User: An arginine sits on a helix of the site in question, on a protein-disulfide reductase from Oligohymenophorea. I have this target and an 86-residue minibinder.

Target: MDSKKEVKEFSLGQTFLGKNGLLDVSPLKTNKVTCLYFSASYCPPCQAFTPLLIDFYNEVNAEDKVLEIILIPFDQTEDEFKIYYKPMPWLAIQLGDERIAKFTSHFKVTKIPKLIVLKQNGEVASGSGRIEVMTDGEDAFHKWRQLVEQ

Starting binder: ELEEELEEIIEEMAEEEEALAKEFLFWAIRVMDPEYEDDILPRMTYDELFEKAMEIFRELGEGEQEEYLEEFREYYESDFDDDDDQ

This is the structural model for those sequences.
Amino acid sequence: MDSKKEVKEFSLGQTFLGKNGLLDVSPLKTNKVTCLYFSASYCPPCQAFTPLLIDFYNEVNAEDKVLEIILIPFDQTEDEFKIYYKPMPWLAIQLGDERIAKFTSHFKVTKIPKLIVLKQNGEVASGSGRIEVMTDGEDAFHKWRQLVEQ
Amino acid sequence: ELEEELEEIIEEMAEEEEALAKEFLFWAIRVMDPEYEDDILPRMTYDELFEKAMEIFRELGEGEQEEYLEEFREYYESDFDDDDDQ
């Protein structure tokens, strides 16, 4: 019976905000590396890291889209969220979505910005994505791809 | 002097993790000089960012230096973790 996916295969849901509006995808069911980015516009370290992450994302995805990032936002108003998300080229969870709290608790996120790299079964491949992007640049992605494909 | 205070802030971050100090320097440069070319900053090393930040800071008037130092010391204070009061 193949419906017995183990409880350790964590689901991210299917509905996400993209640059062209809401869409249904299963990020962990693709051949992309998937990351969760916990962030907020009011946070100075997030303000510092987000532009670096955008450059990283665009560099890694320059030829083929092989990296997916999902913003998990902590902004307090829709206006702040929309302004913050506007330059980001990736997916987001909408403000007010119950998954924001669920993911925060499940992944034990206590500080932002936090970039978590996920394996295809939803387990954490790296909890140190922020530091890895800053120290390794594009090489961080190559290391993640190998970890995720194990 | 005010330069030494900035150096101390940066060195304390770097003692914990150099990447965190780089992140701060990237942010600080953009705050002090919004006209600086953003596409160069992500490619700079820690030493290059440090030297650039000190160069910009040094050219500011003392009043501006004091204001920026106050803002820089608060870099982590608006962290998400502050919602422990629930």

What are your answers based on?

Advisor: All structures and binding outcomes here are computed, with no laboratory measurement behind them. Each mutant changes the binder and is compared with the reference, the best design so far.

User: What do E17L and D79N do?

Advisor: The starting binder has no reliable placement, so loop residue Glu17 and helical Asp79 have no known partners. The predicted effect is negative. The mutant is also unplaced, leaving no contacts to explain why.

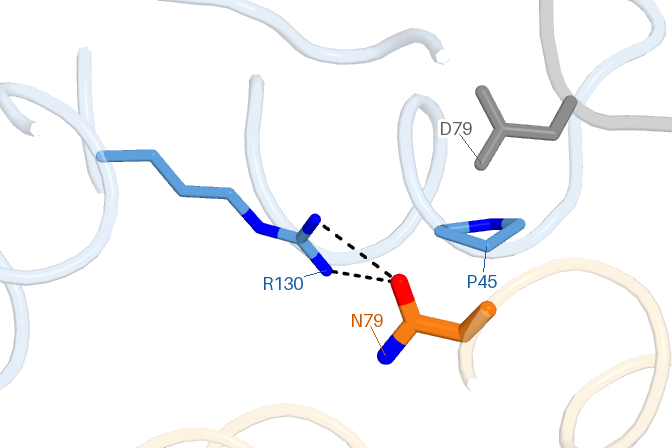
D79N near target Pro45 and Arg130, with the old binder overlaid on the new pose (old side chain gray, new orange, target blue). Throughout, dashed lines are the polar contacts of just the one model drawn; the text follows the consensus of the predictions, so the two can differ.

User: And F26Y, in helix 2?

Advisor: Phe26 likewise has no defined partners. The change is a predicted gain and becomes the reference. The binder now docks, with Tyr26 against target Pro51 and Leu52, a nonpolar surface that plausibly suits a ring.

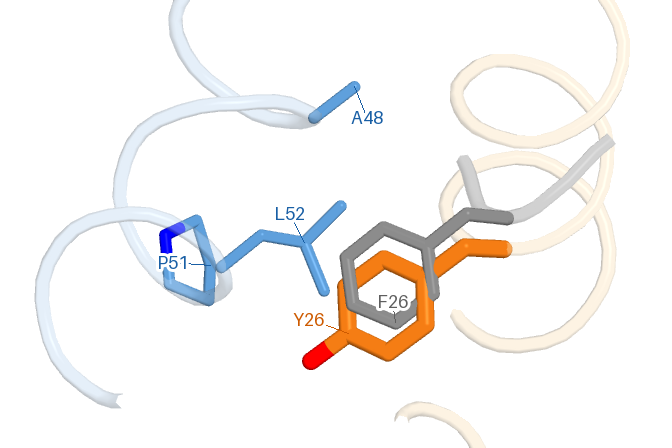
F26Y with target Ala48, Pro51 and Leu52.

User: What about L20D with D82L?

Advisor: Leu20, in helix 2, rests on target Arg130 and Ile131; loop residue Asp82 has no lasting partner. The pair is predicted to be very damaging. Docking becomes uncertain, perhaps because a charge replaces Ile131's hydrophobic partner.

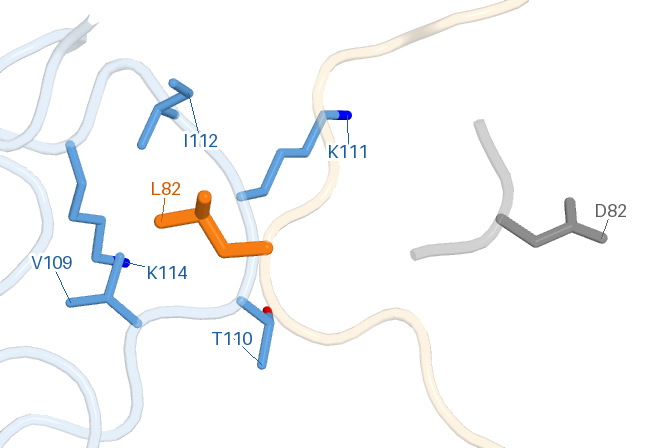
D82L overlaid on the earlier pose, near target Val109 to Ile112.

User: E23K?

Advisor: Glu23, in helix 2, touches target Ala48, Phe49 and Met134 and forms a salt bridge with Arg130. The predicted loss is large. No dependable pose remains, probably because lysine repels the arginine.

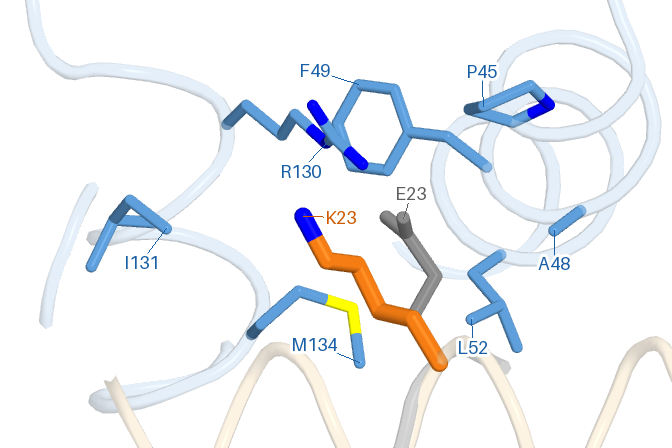
E23K overlaid on the earlier pose, near target Ala48, Arg130 and Met134.

User: What does L20D do alone?

Advisor: It replaces the leucine lying against target Arg130 and Ile131. The predicted effect is strongly negative. This change suffices to unsettle docking, suggesting that this reference depends on the leucine's packing.

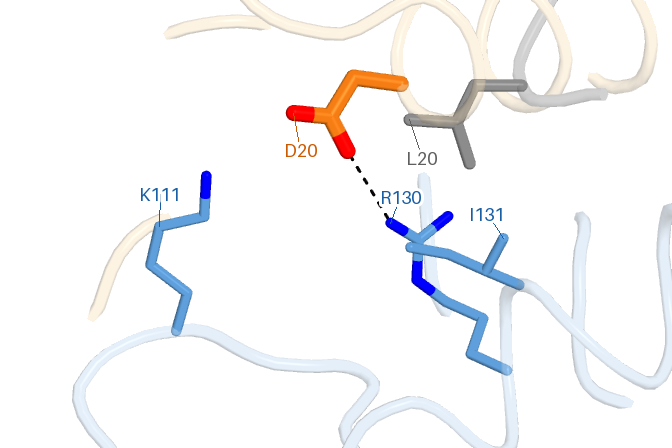
L20D with target Arg130 and Ile131.

User: Take E17Y, P42M and Y75M together.

Advisor: Glu17 touches target Ile131, Pro42 in helix 3 meets Leu52, and Tyr75 in helix 5 covers Pro44, Pro45 and Ala48. A large predicted loss follows, with no clear placement. Losing a ring against the prolines may matter, but no change is isolated.

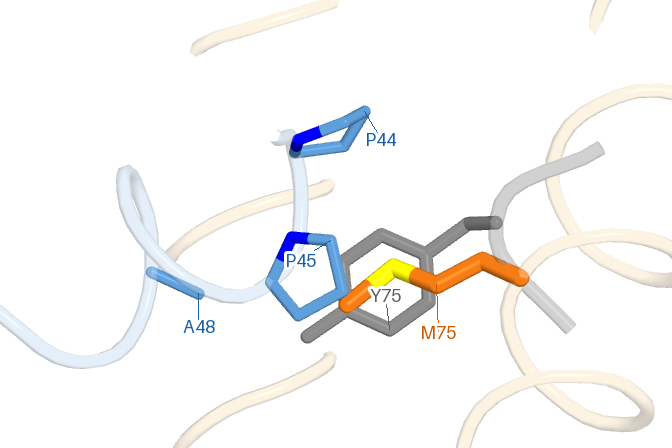
Y75M with target Pro44, Pro45 and Ala48.

User: How about E74K?

Advisor: The binder's Glu74, in helix 5, has no steady partner. The change is predicted to be damaging. Lysine finds none either, but the pose shifts and Tyr26 leaves target Leu52, so the effect seems indirect.

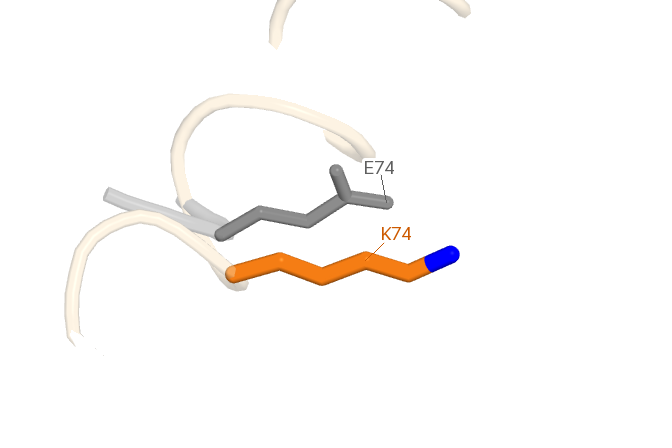
E74K, with no target residue close enough to draw.

User: P42K plus D82L?

Advisor: Pro42 touches target Leu52, while Asp82 is unengaged. The pair is predicted to be advantageous, and both carry forward. Lys42 meets target Pro51 and forms a salt bridge with Asp55, and Leu82 reaches Thr104. Either the charge pairing or the added packing could be responsible.

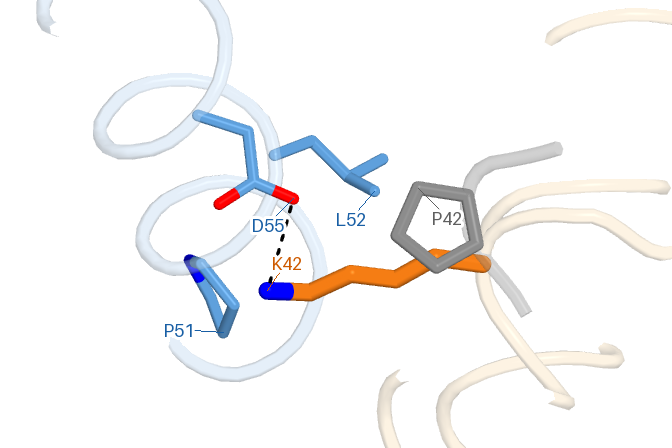
P42K with target Pro51, Leu52 and Asp55.

User: What happens with F80M?

Advisor: Loop residue Phe80 lies against target Phe74, Thr110, Lys111 and Ile112. The change is predicted to be tolerated, without displacing the reference. Met80 touches target Tyr42 instead, suggesting that the ring's contacts are replaceable.

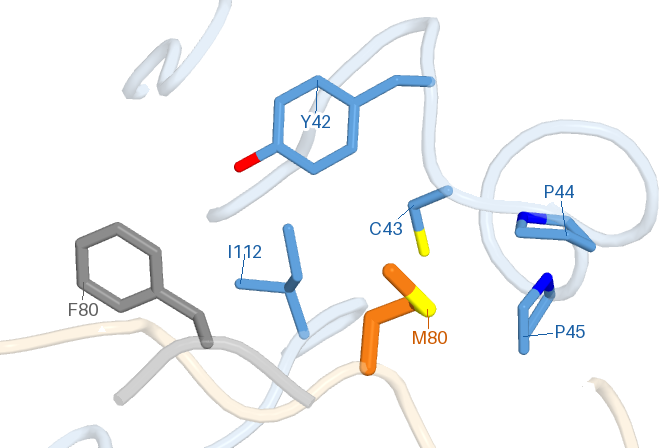
F80M near target Tyr42 and Ile112, with the old binder overlaid on the new pose.

User: And E23K on this reference?

Advisor: Glu23 still touches target Ala48 and Met134 and pairs with Arg130. The predicted effect is sharply negative. Docking again turns unreliable, consistent with repulsion between positive charges.

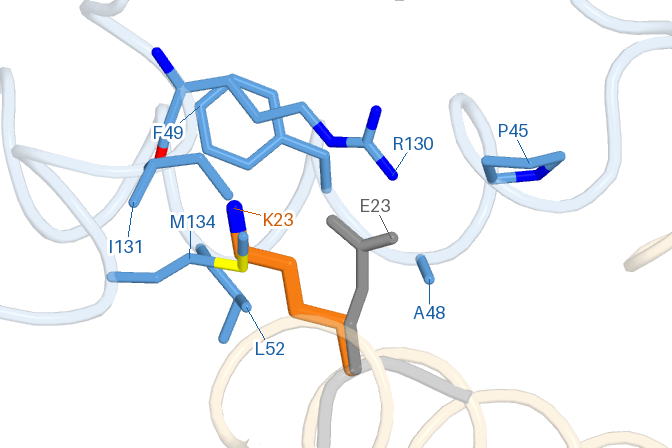
E23K overlaid on the earlier pose, near target Arg130 and Met134.

User: What about E23L with F80Y?

Advisor: Glu23 holds that salt bridge, and Phe80 sits by target Phe74 and Thr110 to Ile112. The result is a predicted loss. Leu23 touches target Ala48, Phe49 and Met134, while Tyr80 makes a backbone hydrogen bond with Ile112. These may not repay the lost bridge and Leu20's departure from Ile131.

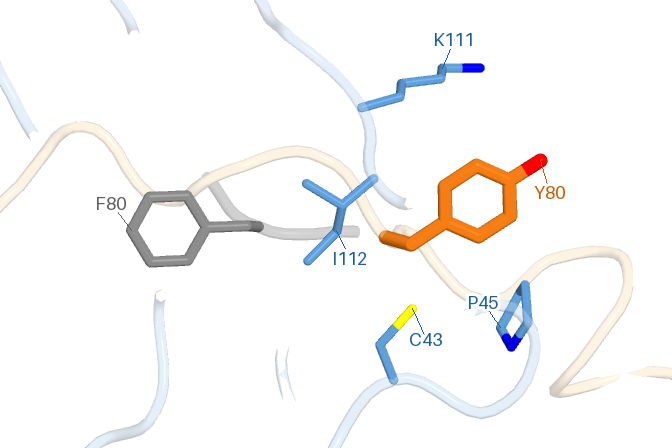
F80Y near target Cys43, Pro45, Lys111 and Ile112, with the old binder overlaid on the new pose.

User: Y26F?

Advisor: Tyr26 covers target Ala48, Pro51 and Leu52. The reversal is predicted to be damaging. Phenylalanine touches the same residues, so the contacts leave the hydroxyl's advantage unexplained.

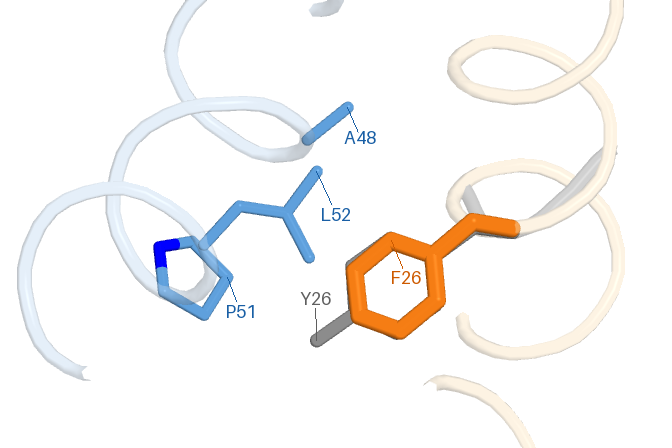
Y26F with target Ala48, Pro51 and Leu52.

User: How do A19S and L20I fare?

Advisor: In helix 2, Ala19 touches target Met134, and Leu20 touches Ile131. The predicted effect is negative. Both contacts persist, though serine and isoleucine favor helices less, which may be the cost.

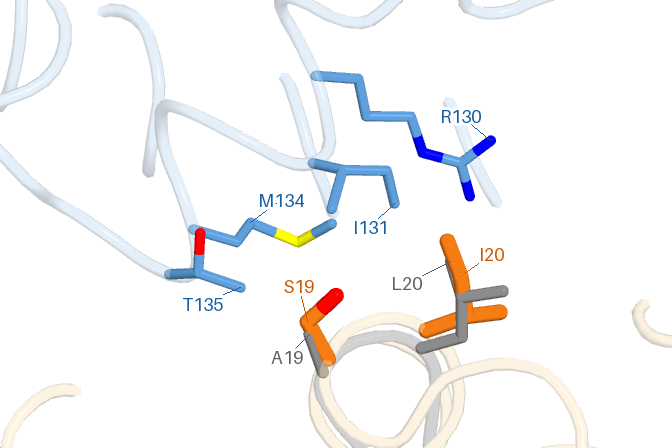
A19S and L20I with target Ile131 and Met134.

User: E17D and L82A?

Advisor: Glu17 grazes target Ile131 and Thr135, and Leu82 rests against Thr104. This gives a predicted loss. Asp17 only brushes Ile131 and Ala82 only brushes Thr110, so the shorter side chains may lack reach.

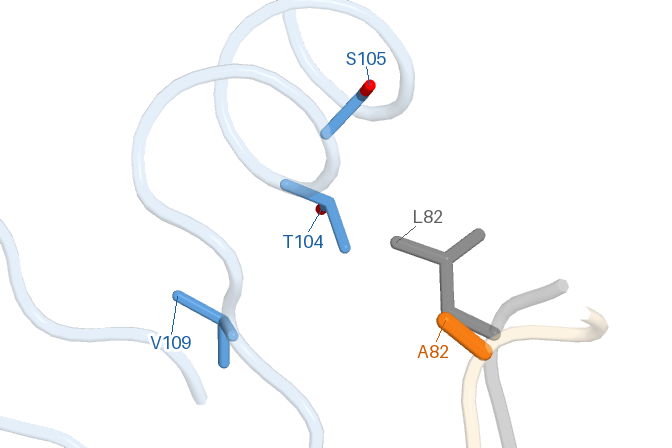
L82A with target Thr104, Ser105 and Val109.

User: What does D38L do?

Advisor: Asp38, in helix 3, has no consistent partner. The predicted effect is positive, making this the reference. Leu38 settles against target Pro51 and Leu52, probably covering that nonpolar patch better than a carboxylate can. Nearby, binder Trp27 gains contact with Gln47.

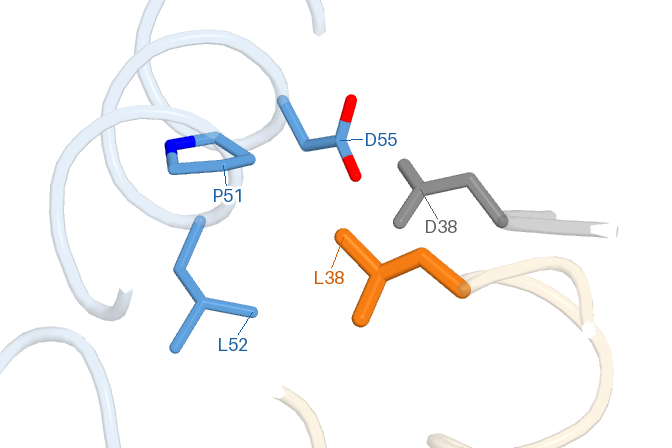
D38L with target Pro51, Leu52 and Asp55.

User: Consider E23L, D79W and Q86L.

Advisor: Glu23 pairs with target Arg130, Asp79 pairs with Lys111, and terminal Gln86 is free. The combination is predicted to be damaging. Leu23 adds target Pro45, Trp79 hydrogen-bonds to Lys111 through backbone, and Leu86 meets Phe74 and Val109 to Ile112. However, both bridges go and the pose shifts, separating Trp27 from Gln47, which may outweigh the added packing.

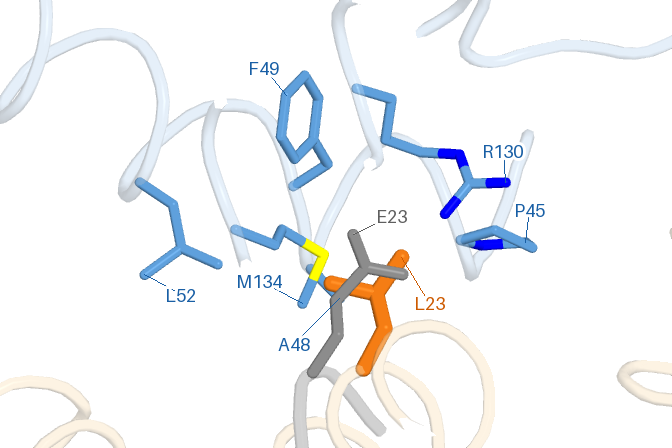
E23L with target Pro45, Ala48, Phe49, Arg130 and Met134.

User: And E23V, D79A and F80K?

Advisor: Glu23 and Asp79 hold those same bridges, and Phe80 now lies along target Tyr42 to Pro45. This is a predicted gain, and all three carry forward. Val23 fits against target Ala48, Leu52 and Met134, Ala79 meets Pro45, and Lys80 has no steady partner. Smaller side chains may let the helices seat better, though no change can be credited alone.

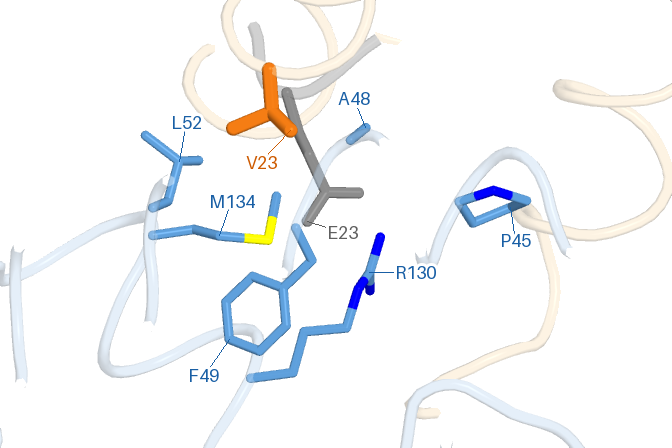
E23V with target Ala48, Leu52 and Met134.

User: What about L20D with V23A?

Advisor: Leu20 touches target Ile131 and Met134, and Val23 touches Ala48, Leu52 and Met134. The pair is predicted to be advantageous and becomes the reference. Asp20 forms a salt bridge with target Arg130, Ala23 makes only light contact, and binder Asp83 pairs with Lys114. With Glu23 gone, Asp20 may inherit the arginine instead of crowding another acid, which could explain its different outcome here.

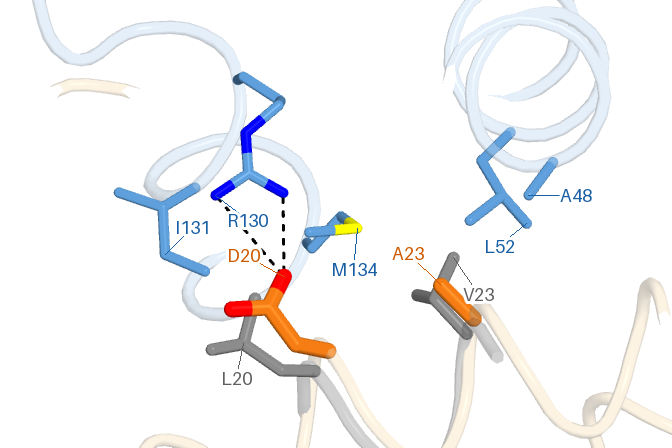
L20D and V23A with target Ala48, Leu52, Arg130, Ile131 and Met134.

User: K80W and D83A?

Advisor: Lys80 has a backbone hydrogen bond to target Lys111, and loop residue Asp83 bridges Lys114 and Arg130. The predicted loss is large. Trp80 lies along target Tyr42 to Pro45 and bonds to Ile112's backbone, but Ala83 holds nothing. The missing salt bridges are a likely cause, although tryptophan may contribute.

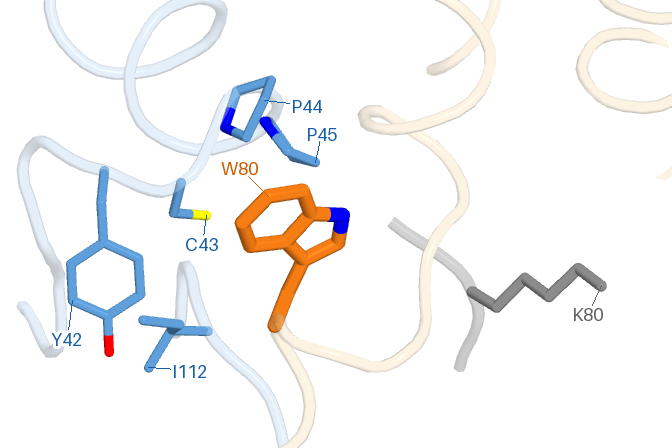
K80W near target Tyr42 to Pro45 and Ile112, with the old binder overlaid on the new pose.

User: Which design is best overall?

Advisor: The mutant that adds L20D and V23A, whose predicted interface is confident and far better than the start's. It also carries F26Y, D38L, P42K, D79A, F80K and D82L.

Final binder: ELEEELEEIIEEMAEEEEADAKAFLYWAIRVMDPEYELDILKRMTYDELFEKAMEIFRELGEGEQEEYLEEFREYYESAKDLDDDQ

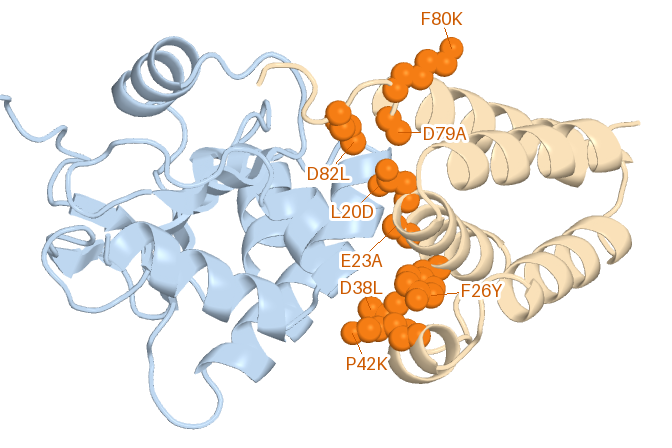
The final complex, with the target pale blue, the binder pale orange and side chains that differ from the start as orange spheres.

User: What does this target want from a binder?

Advisor: The predictions favor nonpolar cover for target Pro51 and Leu52, supplied by Tyr26 and Leu38, each supported by a single change. Binder Lys42 pairs with neighboring Asp55. The rings of Trp27 and Tyr75 cover the patch around target Pro44 and Ala48, while small Ala19 and Ala79 meet Met134 and Pro45.

They also favor acids facing the target's positive residues: Asp20 and Asp83 for Arg130, and Asp83 and Asp85 for Lys114. Positions 20 and 23 appear coupled, favoring either leucine with glutamate or, in the best design, aspartate with a small nonpolar residue.

They disfavor lysine at 23, aspartate at 20 alongside Glu23, phenylalanine at 26 and lysine at 74. Mutants that add bulky hydrophobic groups while giving up salt bridges also show predicted losses, even when they make new contacts.